# Reading a minibinder's interface with a Streptomyces STAS domain

A phenylalanine on a loop is the most distinctive residue of this site, an aromatic ring among acidic loop residues and leucine-rich helices. It belongs to our target, a STAS domain-containing protein from Streptomyces, which is paired here with a 72-residue minibinder. The structures and binding effects are all computed, and would need experiments to confirm them.

Target sequence: MEAPRVTVDAETDGVCVVACSGEFDQDTVGLLRDACERETTGAQLLVLDVRGVTFADSSFLNALIRLRHTRPLALAGPLPAQLHRLLNLTGAIALFEVREAGAA

Starting binder: SRIRREAVRTGEEAVRKAKADPKLTRPERRENLALLAAILLILDLLERGEGERMTEAIMERAIAEMQKIVAL

The two are predicted to dock like this:
Amino acid sequence: MEAPRVTVDAETDGVCVVACSGEFDQDTVGLLRDACERETTGAQLLVLDVRGVTFADSSFLNALIRLRHTRPLALAGPLPAQLHRLLNLTGAIALFEVREAGAA
Amino acid sequence: SRIRREAVRTGEEAVRKAKADPKLTRPERRENLALLAAILLILDLLERGEGERMTEAIMERAIAEMQKIVAL
């Protein structure tokens, strides 16, 4: 299992970028929830950089949905293949704005 | 509702099949189980948060998607 990691960039112009990497399930998704609660207070937009996510399950999906319902949220893509499949097959991809980063 | 219970039952059967399928590698099994659980989560959220009742068409779609994941 790749160790999960969540890092929060300093807020710029009302935007906080939250970078996620590694594997997220019911045991590790709390890292994302805690980081957003503690480190992004007052941000006008959260941008979740999910390019480093190597595995995500229903617990991660639920966390994304709850964030979307409580605050303005965008995902920075391209979406990793497994996460893309998770979002696409559940239909949840329609819930999220996916911004393409300049990365190749 | 009857169609909702059928969708849940289909998902539970799909989970059992994915857990027991000797042809799946561990990563394939893990991914299939994650997808099945996520579909069941979305069904639950739609029923609870998107309106008073799920339509029969939505439930039928969920059944079909779960069957495709495990090739039922």

The binder presents its second helix to the target. At one end, its Arg30 and Glu31 form salt bridges with target Glu23 and Arg85. Binder Ala34, Leu35, Ala38, Ile39, Leu41, Ile42 and Leu45 then make a nonpolar stripe, running from target Phe55 across Leu86 and Leu61 to Ile65. Each mutant is built on the best design so far, the baseline, and compared with it.

## p.Ala37His and p.Ile58Val

In the p.Ala37His and p.Ile58Val mutant, predicted recognition of the target is better. Binder position 37, on helix 2, only grazes target Ser58 as either alanine or histidine, and binder position 58, on helix 3, has no lasting target contact before or after. The contacts do not explain the gain, and neither substitution can be credited alone. Both pass into the baseline.

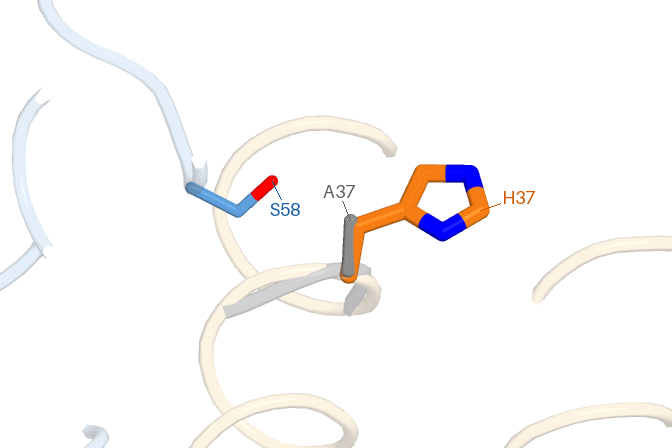
Binder p.Ala37His beside target Ser58, with the old side chain gray, the new one orange and the target residue blue. Only one of the repeated predictions is pictured each time, with dashes for its possible hydrogen bonds; the description keeps to bonds found in a majority of the models.

## p.Ala34Arg

With p.Ala34Arg, the binder's modelled hold on the target is far weaker. Ala34, on helix 2, sits against target Phe55 and Asp57, and with arginine there the complex cannot be placed reliably. A space that suits a methyl group probably has no room for a long side chain, even one that might pair with the aspartate.

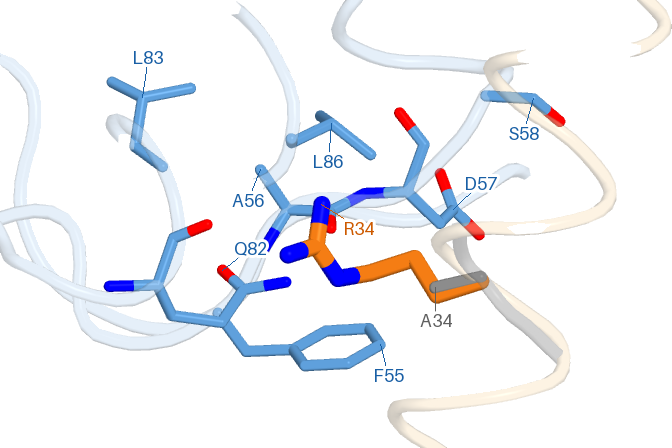
Binder p.Ala34Arg laid onto the baseline pose, near target Phe55, Asp57 and Leu86.

## p.Arg61His

The p.Arg61His mutant is predicted to bind about as well as the baseline. Binder Arg61, on helix 3, has no persistent contact with the target, and histidine merely brushes target Leu89. The position seems peripheral, and arginine stays.

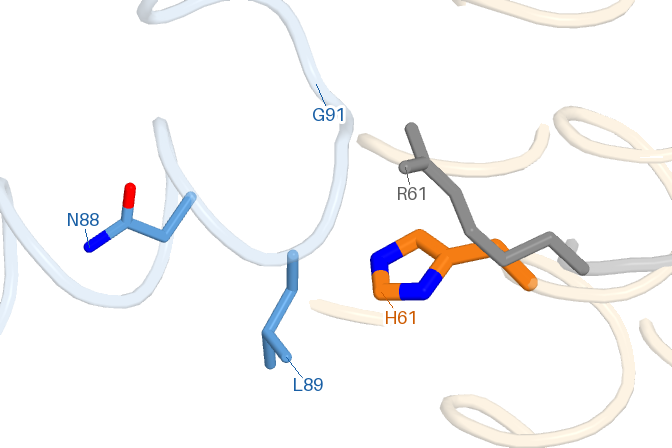
Binder p.Arg61His with target Asn88, Leu89 and Gly91.

## p.Leu45Thr

Were the binder to take on p.Leu45Thr, the expected result would be a loss of binding. Leu45, late in helix 2, rests on target Ile65, whereas threonine keeps no regular contact. The shorter, more polar side chain presumably cannot reach that hydrophobic partner.

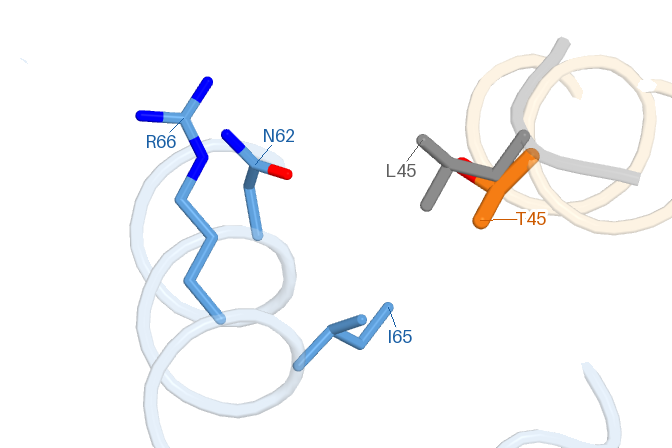
Binder p.Leu45Thr with target Asn62, Ile65 and Arg66.

## p.Ile39Tyr and p.Ile69Leu

The computed outcome of p.Ile39Tyr with p.Ile69Leu is no real change in binding. Binder Ile39 lies against target Thr90. Tyrosine keeps that contact, leans on target Leu89 and hydrogen-bonds to its backbone, but binder Ile42 loses its own contact with Thr90. On helix 3, binder residue 69 trades a glancing touch on target Leu89 for one on Arg85. Gains and losses may cancel, and neither substitution is kept.

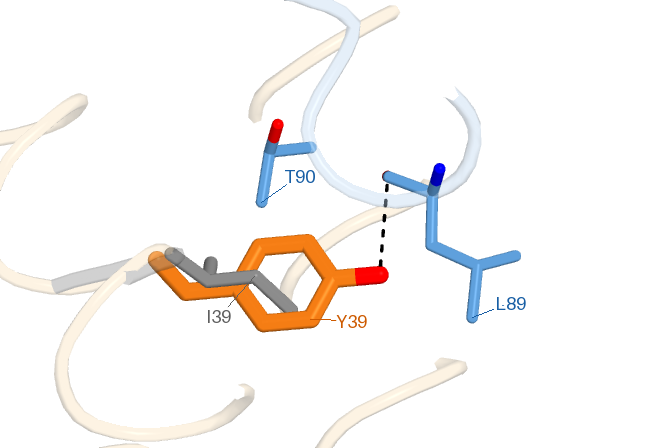
Binder p.Ile39Tyr with target Leu89 and Thr90.

## p.Ile39Lys and p.Leu45Val

The predicted grip of the p.Ile39Lys and p.Leu45Val mutant loosens sharply. The original residues meet target Thr90 and Ile65, respectively, and the mutant has no dependable bound arrangement. Lysine brings a charge to a largely nonpolar patch and valine shortens the reach toward Ile65, so either or both could be responsible.

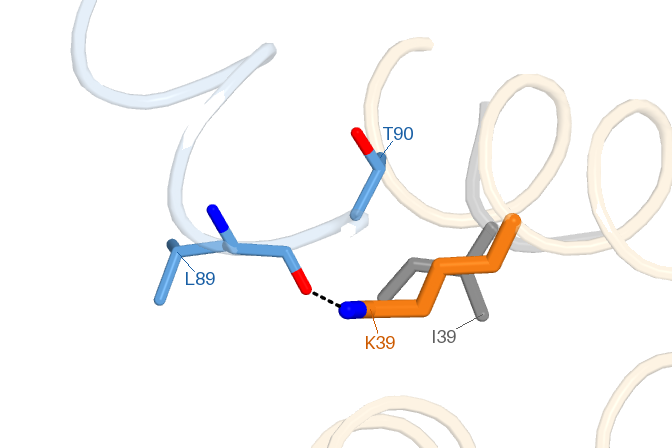
Binder p.Ile39Lys with target Leu89 and Thr90.

## p.Ala34Met

In the p.Ala34Met mutant, modelled recognition of the target is much poorer. Alanine's fit against target Phe55 and Asp57 gives way to an uncertain placement of the whole binder. Methionine is uncharged and flexible, yet it fares like arginine, which points to size as the problem.

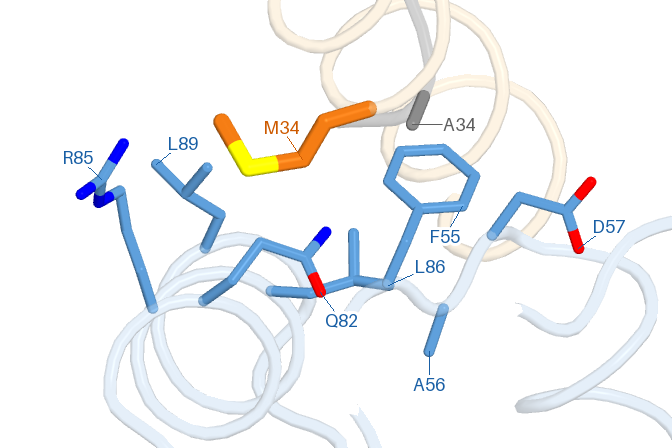
Binder p.Ala34Met with target Phe55, Asp57, Gln82 and Leu86.

## p.Ala34Lys and p.Ala38Met

With p.Ala34Lys and p.Ala38Met, the binder's predicted hold is far weaker. The two alanines lie a helical turn apart, Ala34 on target Phe55 and Asp57, and Ala38 on target Ser58 and Leu86. Enlarging both leaves no convincing complex, perhaps because the helix can no longer lie close. Bulk at 34 could account for this by itself, so we learn little about 38.

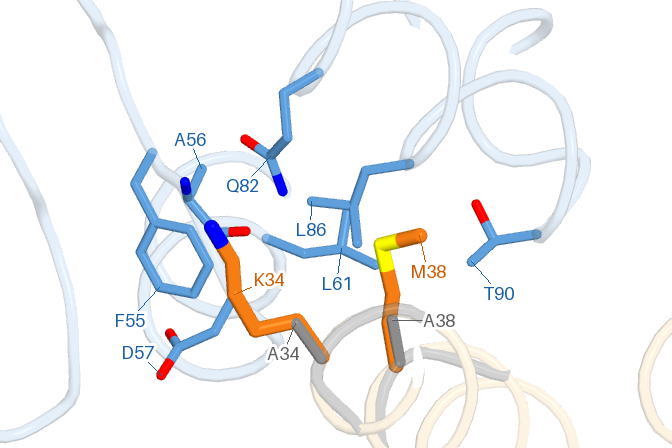
Binder p.Ala38Met and p.Ala34Lys laid onto the baseline pose, near target Phe55, Asp57, Leu61 and Leu86.

## p.Leu41Val and p.Arg61Leu

The p.Leu41Val and p.Arg61Leu mutant is expected to bind much less avidly than the baseline. Binder Leu41 spans target Ser58, Leu61 and Asn62, while binder Arg61 has no stable partner on the target. The mutant's contacts are too uncertain to read. I suspect the valine, which is shorter and less comfortable in a helix, though the pair does not isolate it.

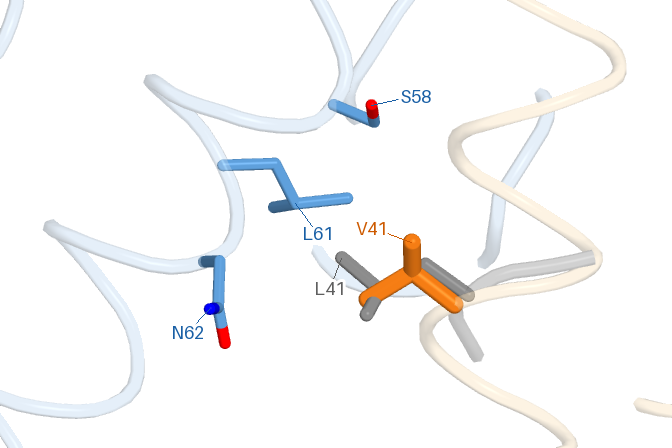
Binder p.Leu41Val with target Ser58, Leu61 and Asn62.

## p.Ala34Tyr and p.Leu41Ser

Were the binder to carry p.Ala34Tyr and p.Leu41Ser, the predicted result would be a large loss of binding. No well-defined complex emerges. Tyrosine probably crowds target Phe55 and Asp57 where alanine fits, and serine offers little of the surface that leucine lays on target Ser58, Leu61 and Asn62. Their effects cannot be separated here.

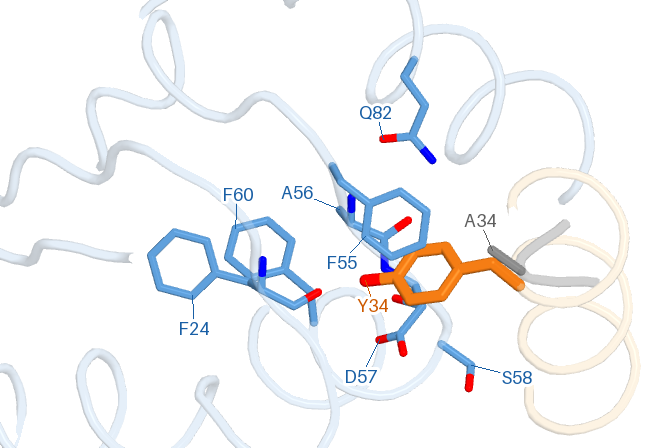
Binder p.Ala34Tyr laid onto the baseline pose, near target Phe24, Phe55, Asp57 and Phe60.

## p.Arg30Val and p.Leu41Asn

The computed outcome of p.Arg30Val with p.Leu41Asn is a severe loss of binding. Binder Arg30 pairs with target Glu23 and lies against Phe55, and valine has neither its charge nor its length. Asparagine puts a polar amide where leucine meets target Leu61. The binder's position becomes unreliable, and both changes may contribute.

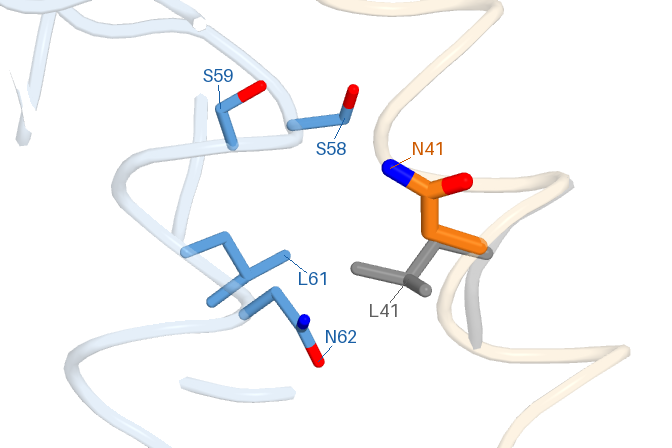
Binder p.Leu41Asn laid onto the baseline pose, near target Ser58, Leu61 and Asn62.

## p.Arg30Leu

The modelled grip of the p.Arg30Leu mutant loosens drastically. Losing this arginine alone is enough to leave the binding mode unresolved. Leucine could in principle touch target Phe55, but it cannot form a salt bridge with Glu23, so hydrophobic character seems insufficient here.

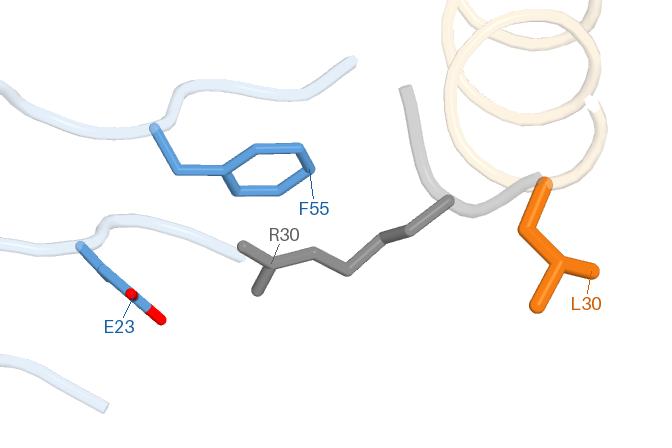
Binder p.Arg30Leu with target Glu23 and Phe55.

## p.Glu31His and p.Leu45Tyr

In the p.Glu31His and p.Leu45Tyr mutant, predicted recognition is poorer. Binder residue 31 gives up its salt bridge with target Arg85 and settles against Phe55 and Gln82. Binder Tyr45 retains the contact with target Ile65 and adds a hydrogen bond to Asn62, while binder Arg30 gains a salt bridge with target Asp25. The interface looks richer, so the contacts do not readily explain the loss, and neither substitution can be singled out.

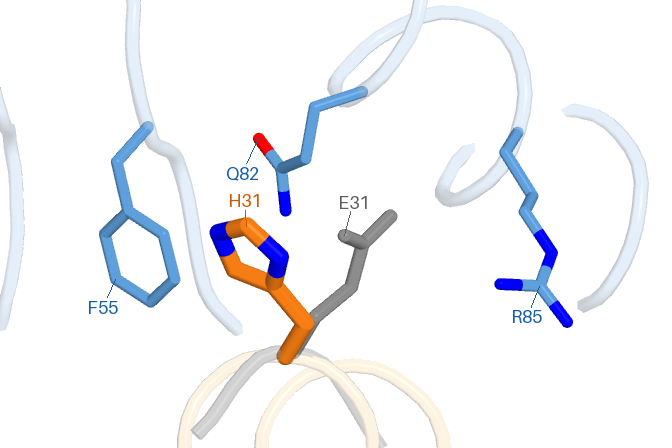
Binder p.Glu31His with target Phe55, Gln82 and Arg85.

## p.Ile39Val

With p.Ile39Val, the binder's computed hold on the target is stronger. The side chain loses one carbon, and its packing shifts from target Thr90 to Leu89. Leucine is plausibly a better partner for a small hydrophobic group than the partly polar threonine. This is unlikely to be simple relief of crowding, since tyrosine is tolerated here alongside p.Ile69Leu. Val39 joins the baseline.

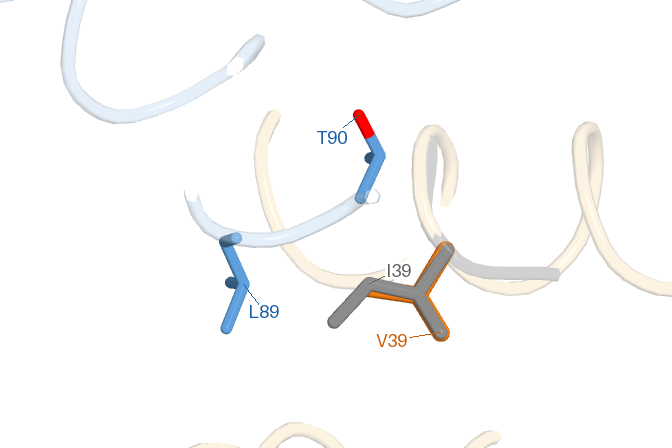
Binder p.Ile39Val with target Leu89 and Thr90.

## p.Glu52Leu

The p.Glu52Leu mutant is predicted to bind much as the baseline does. In the binder loop after helix 2, Glu52 hydrogen-bonds to target His69, whereas leucine nestles against target Ile65 and Leu95. A polar contact is apparently traded for nonpolar ones of similar worth, and glutamate stays.

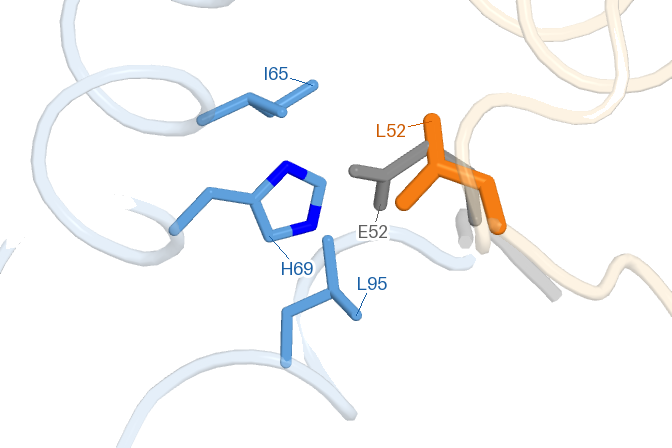
Binder p.Glu52Leu with target Ile65, His69 and Leu95.

## p.Arg53Phe

Were the binder to take on p.Arg53Phe, the expected result would be a large improvement in binding. Arg53, in the same loop, only skims target Gly91, but phenylalanine covers Gly91, Ala92 and Leu95. The small glycine and alanine probably let the ring approach closely, with the leucine extending the nonpolar surface it buries. A salt bridge also appears between binder Glu65, on helix 3, and target Arg85. Phe53 is carried forward.

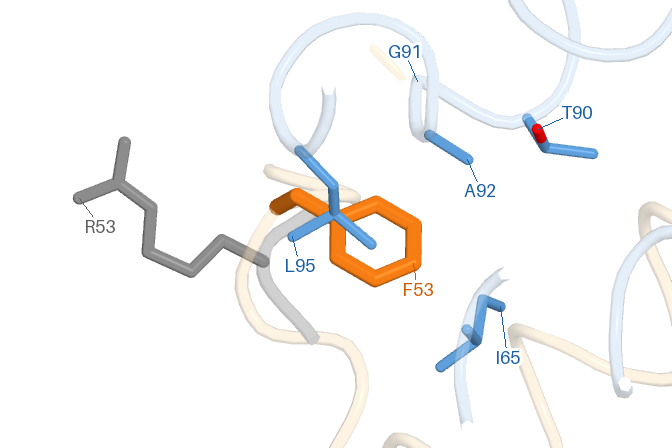
Binder p.Arg53Phe with target Gly91, Ala92 and Leu95.

## p.Glu31Ile

The predicted grip of the p.Glu31Ile mutant neither tightens nor loosens appreciably. In this baseline, binder Glu31 rests on target Phe55, and isoleucine makes only light contact with Phe55 and Gln82. The bridge from binder Glu65 to target Arg85 disappears too, suggesting that it is dispensable. Glu31 is retained.

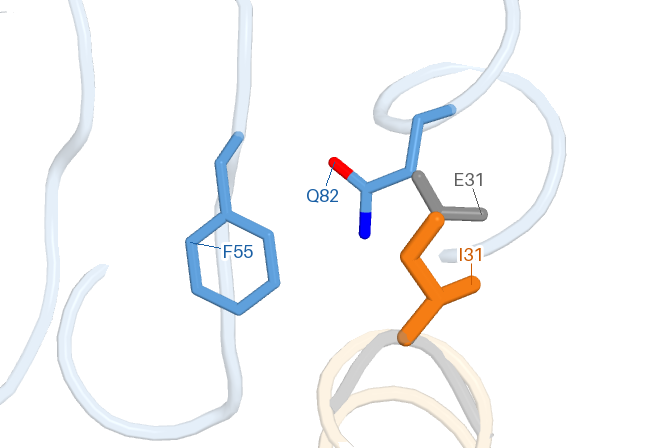
Binder p.Glu31Ile with target Phe55 and Gln82.

## p.Arg30Met and p.Met54Glu

In the p.Arg30Met and p.Met54Glu mutant, modelled recognition is far poorer. No trustworthy docking remains. Methionine at binder position 30 is long enough that it might meet target Phe55, but it lacks the charge to pair with Glu23. In the binder loop, glutamate puts a charge where Met54 lies on target Thr90. The loss of arginine could suffice, so the cost at 54 is unknown.

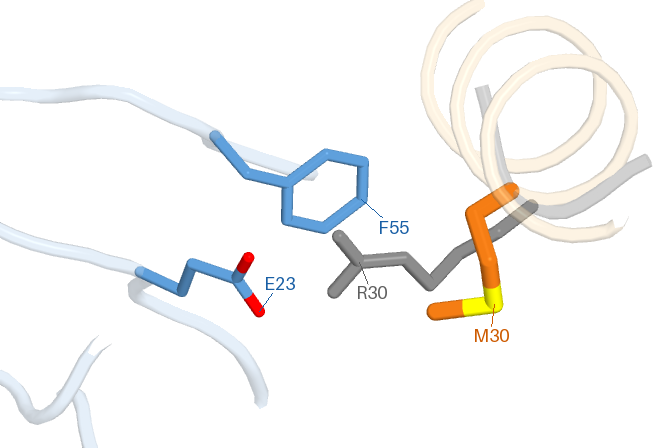
Binder p.Arg30Met with target Glu23 and Phe55.

## p.Arg30Glu

The predicted outcome of p.Arg30Glu is a heavy loss of binding. Arginine's contacts with target Glu23 and Phe55 give way to a complex with no clear geometry. Glutamate would likely repel Glu23, but neutral leucine also fares badly, so the common cause is probably the absence of arginine's own interactions.

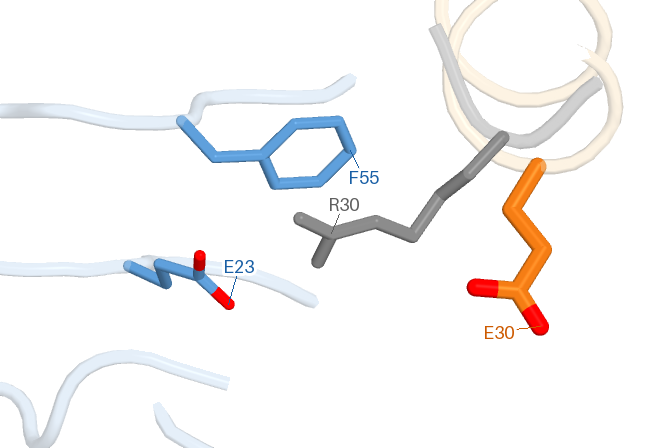
Binder p.Arg30Glu laid onto the baseline pose, near target Glu23 and Phe55.

## The resulting design

The best design carries p.Ala37His, p.Ile39Val, p.Arg53Phe and p.Ile58Val. It is predicted to bind far better than the start, and its interface is modelled with confidence.

Final binder: SRIRREAVRTGEEAVRKAKADPKLTRPERRENLALLHAVLLILDLLERGEGEFMTEAVMERAIAEMQKIVAL

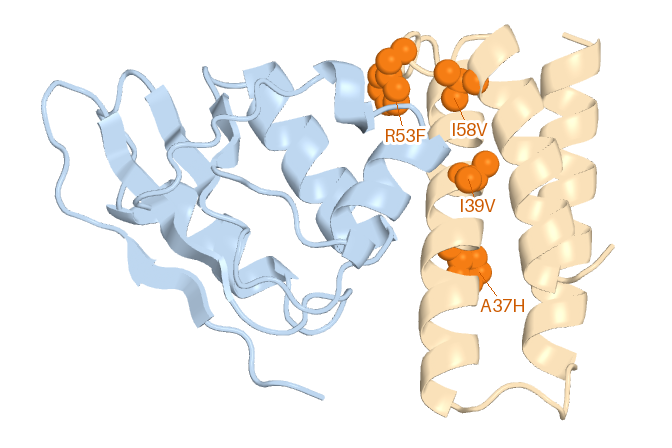
The whole final complex, with the target pale blue, the binder pale orange and the side chains that differ from the start as orange spheres.

## What this target wants from a binder

The predictions favor a closely seated helix with arginine at binder position 30, where it can pair with target Glu23 and lie against Phe55. One turn along, they favor alanine at 34, as every larger residue tried there fares badly. Binder Ala38 may need to be small too, though it is never changed alone.

Through the middle, the favored side chains are aliphatic: binder Leu35 on target Arg85, Leu86 and Leu89, binder Val39 on Leu89, and binder Leu41 and Ile42 around target Leu61. Every replacement of Leu41 accompanies a large predicted loss, always with a second substitution present. Leucine is preferred to threonine at binder position 45, although it is not among the final design's main contacts. In the binder loop, the predictions strongly favor phenylalanine over arginine at 53, covering target Gly91, Ala92 and Leu95, while binder Met54 sits on target Thr90.

Binder positions 31, 52 and 61 each accept a different side chain with little predicted effect, and His37 and Val58 help as a pair for reasons the contacts leave open. The changes to avoid are removing the arginine at 30, adding bulk at 34 and, less certainly, putting polar or charged groups into the nonpolar stripe. Extra hydrogen bonds or salt bridges do not by themselves bring better predicted binding.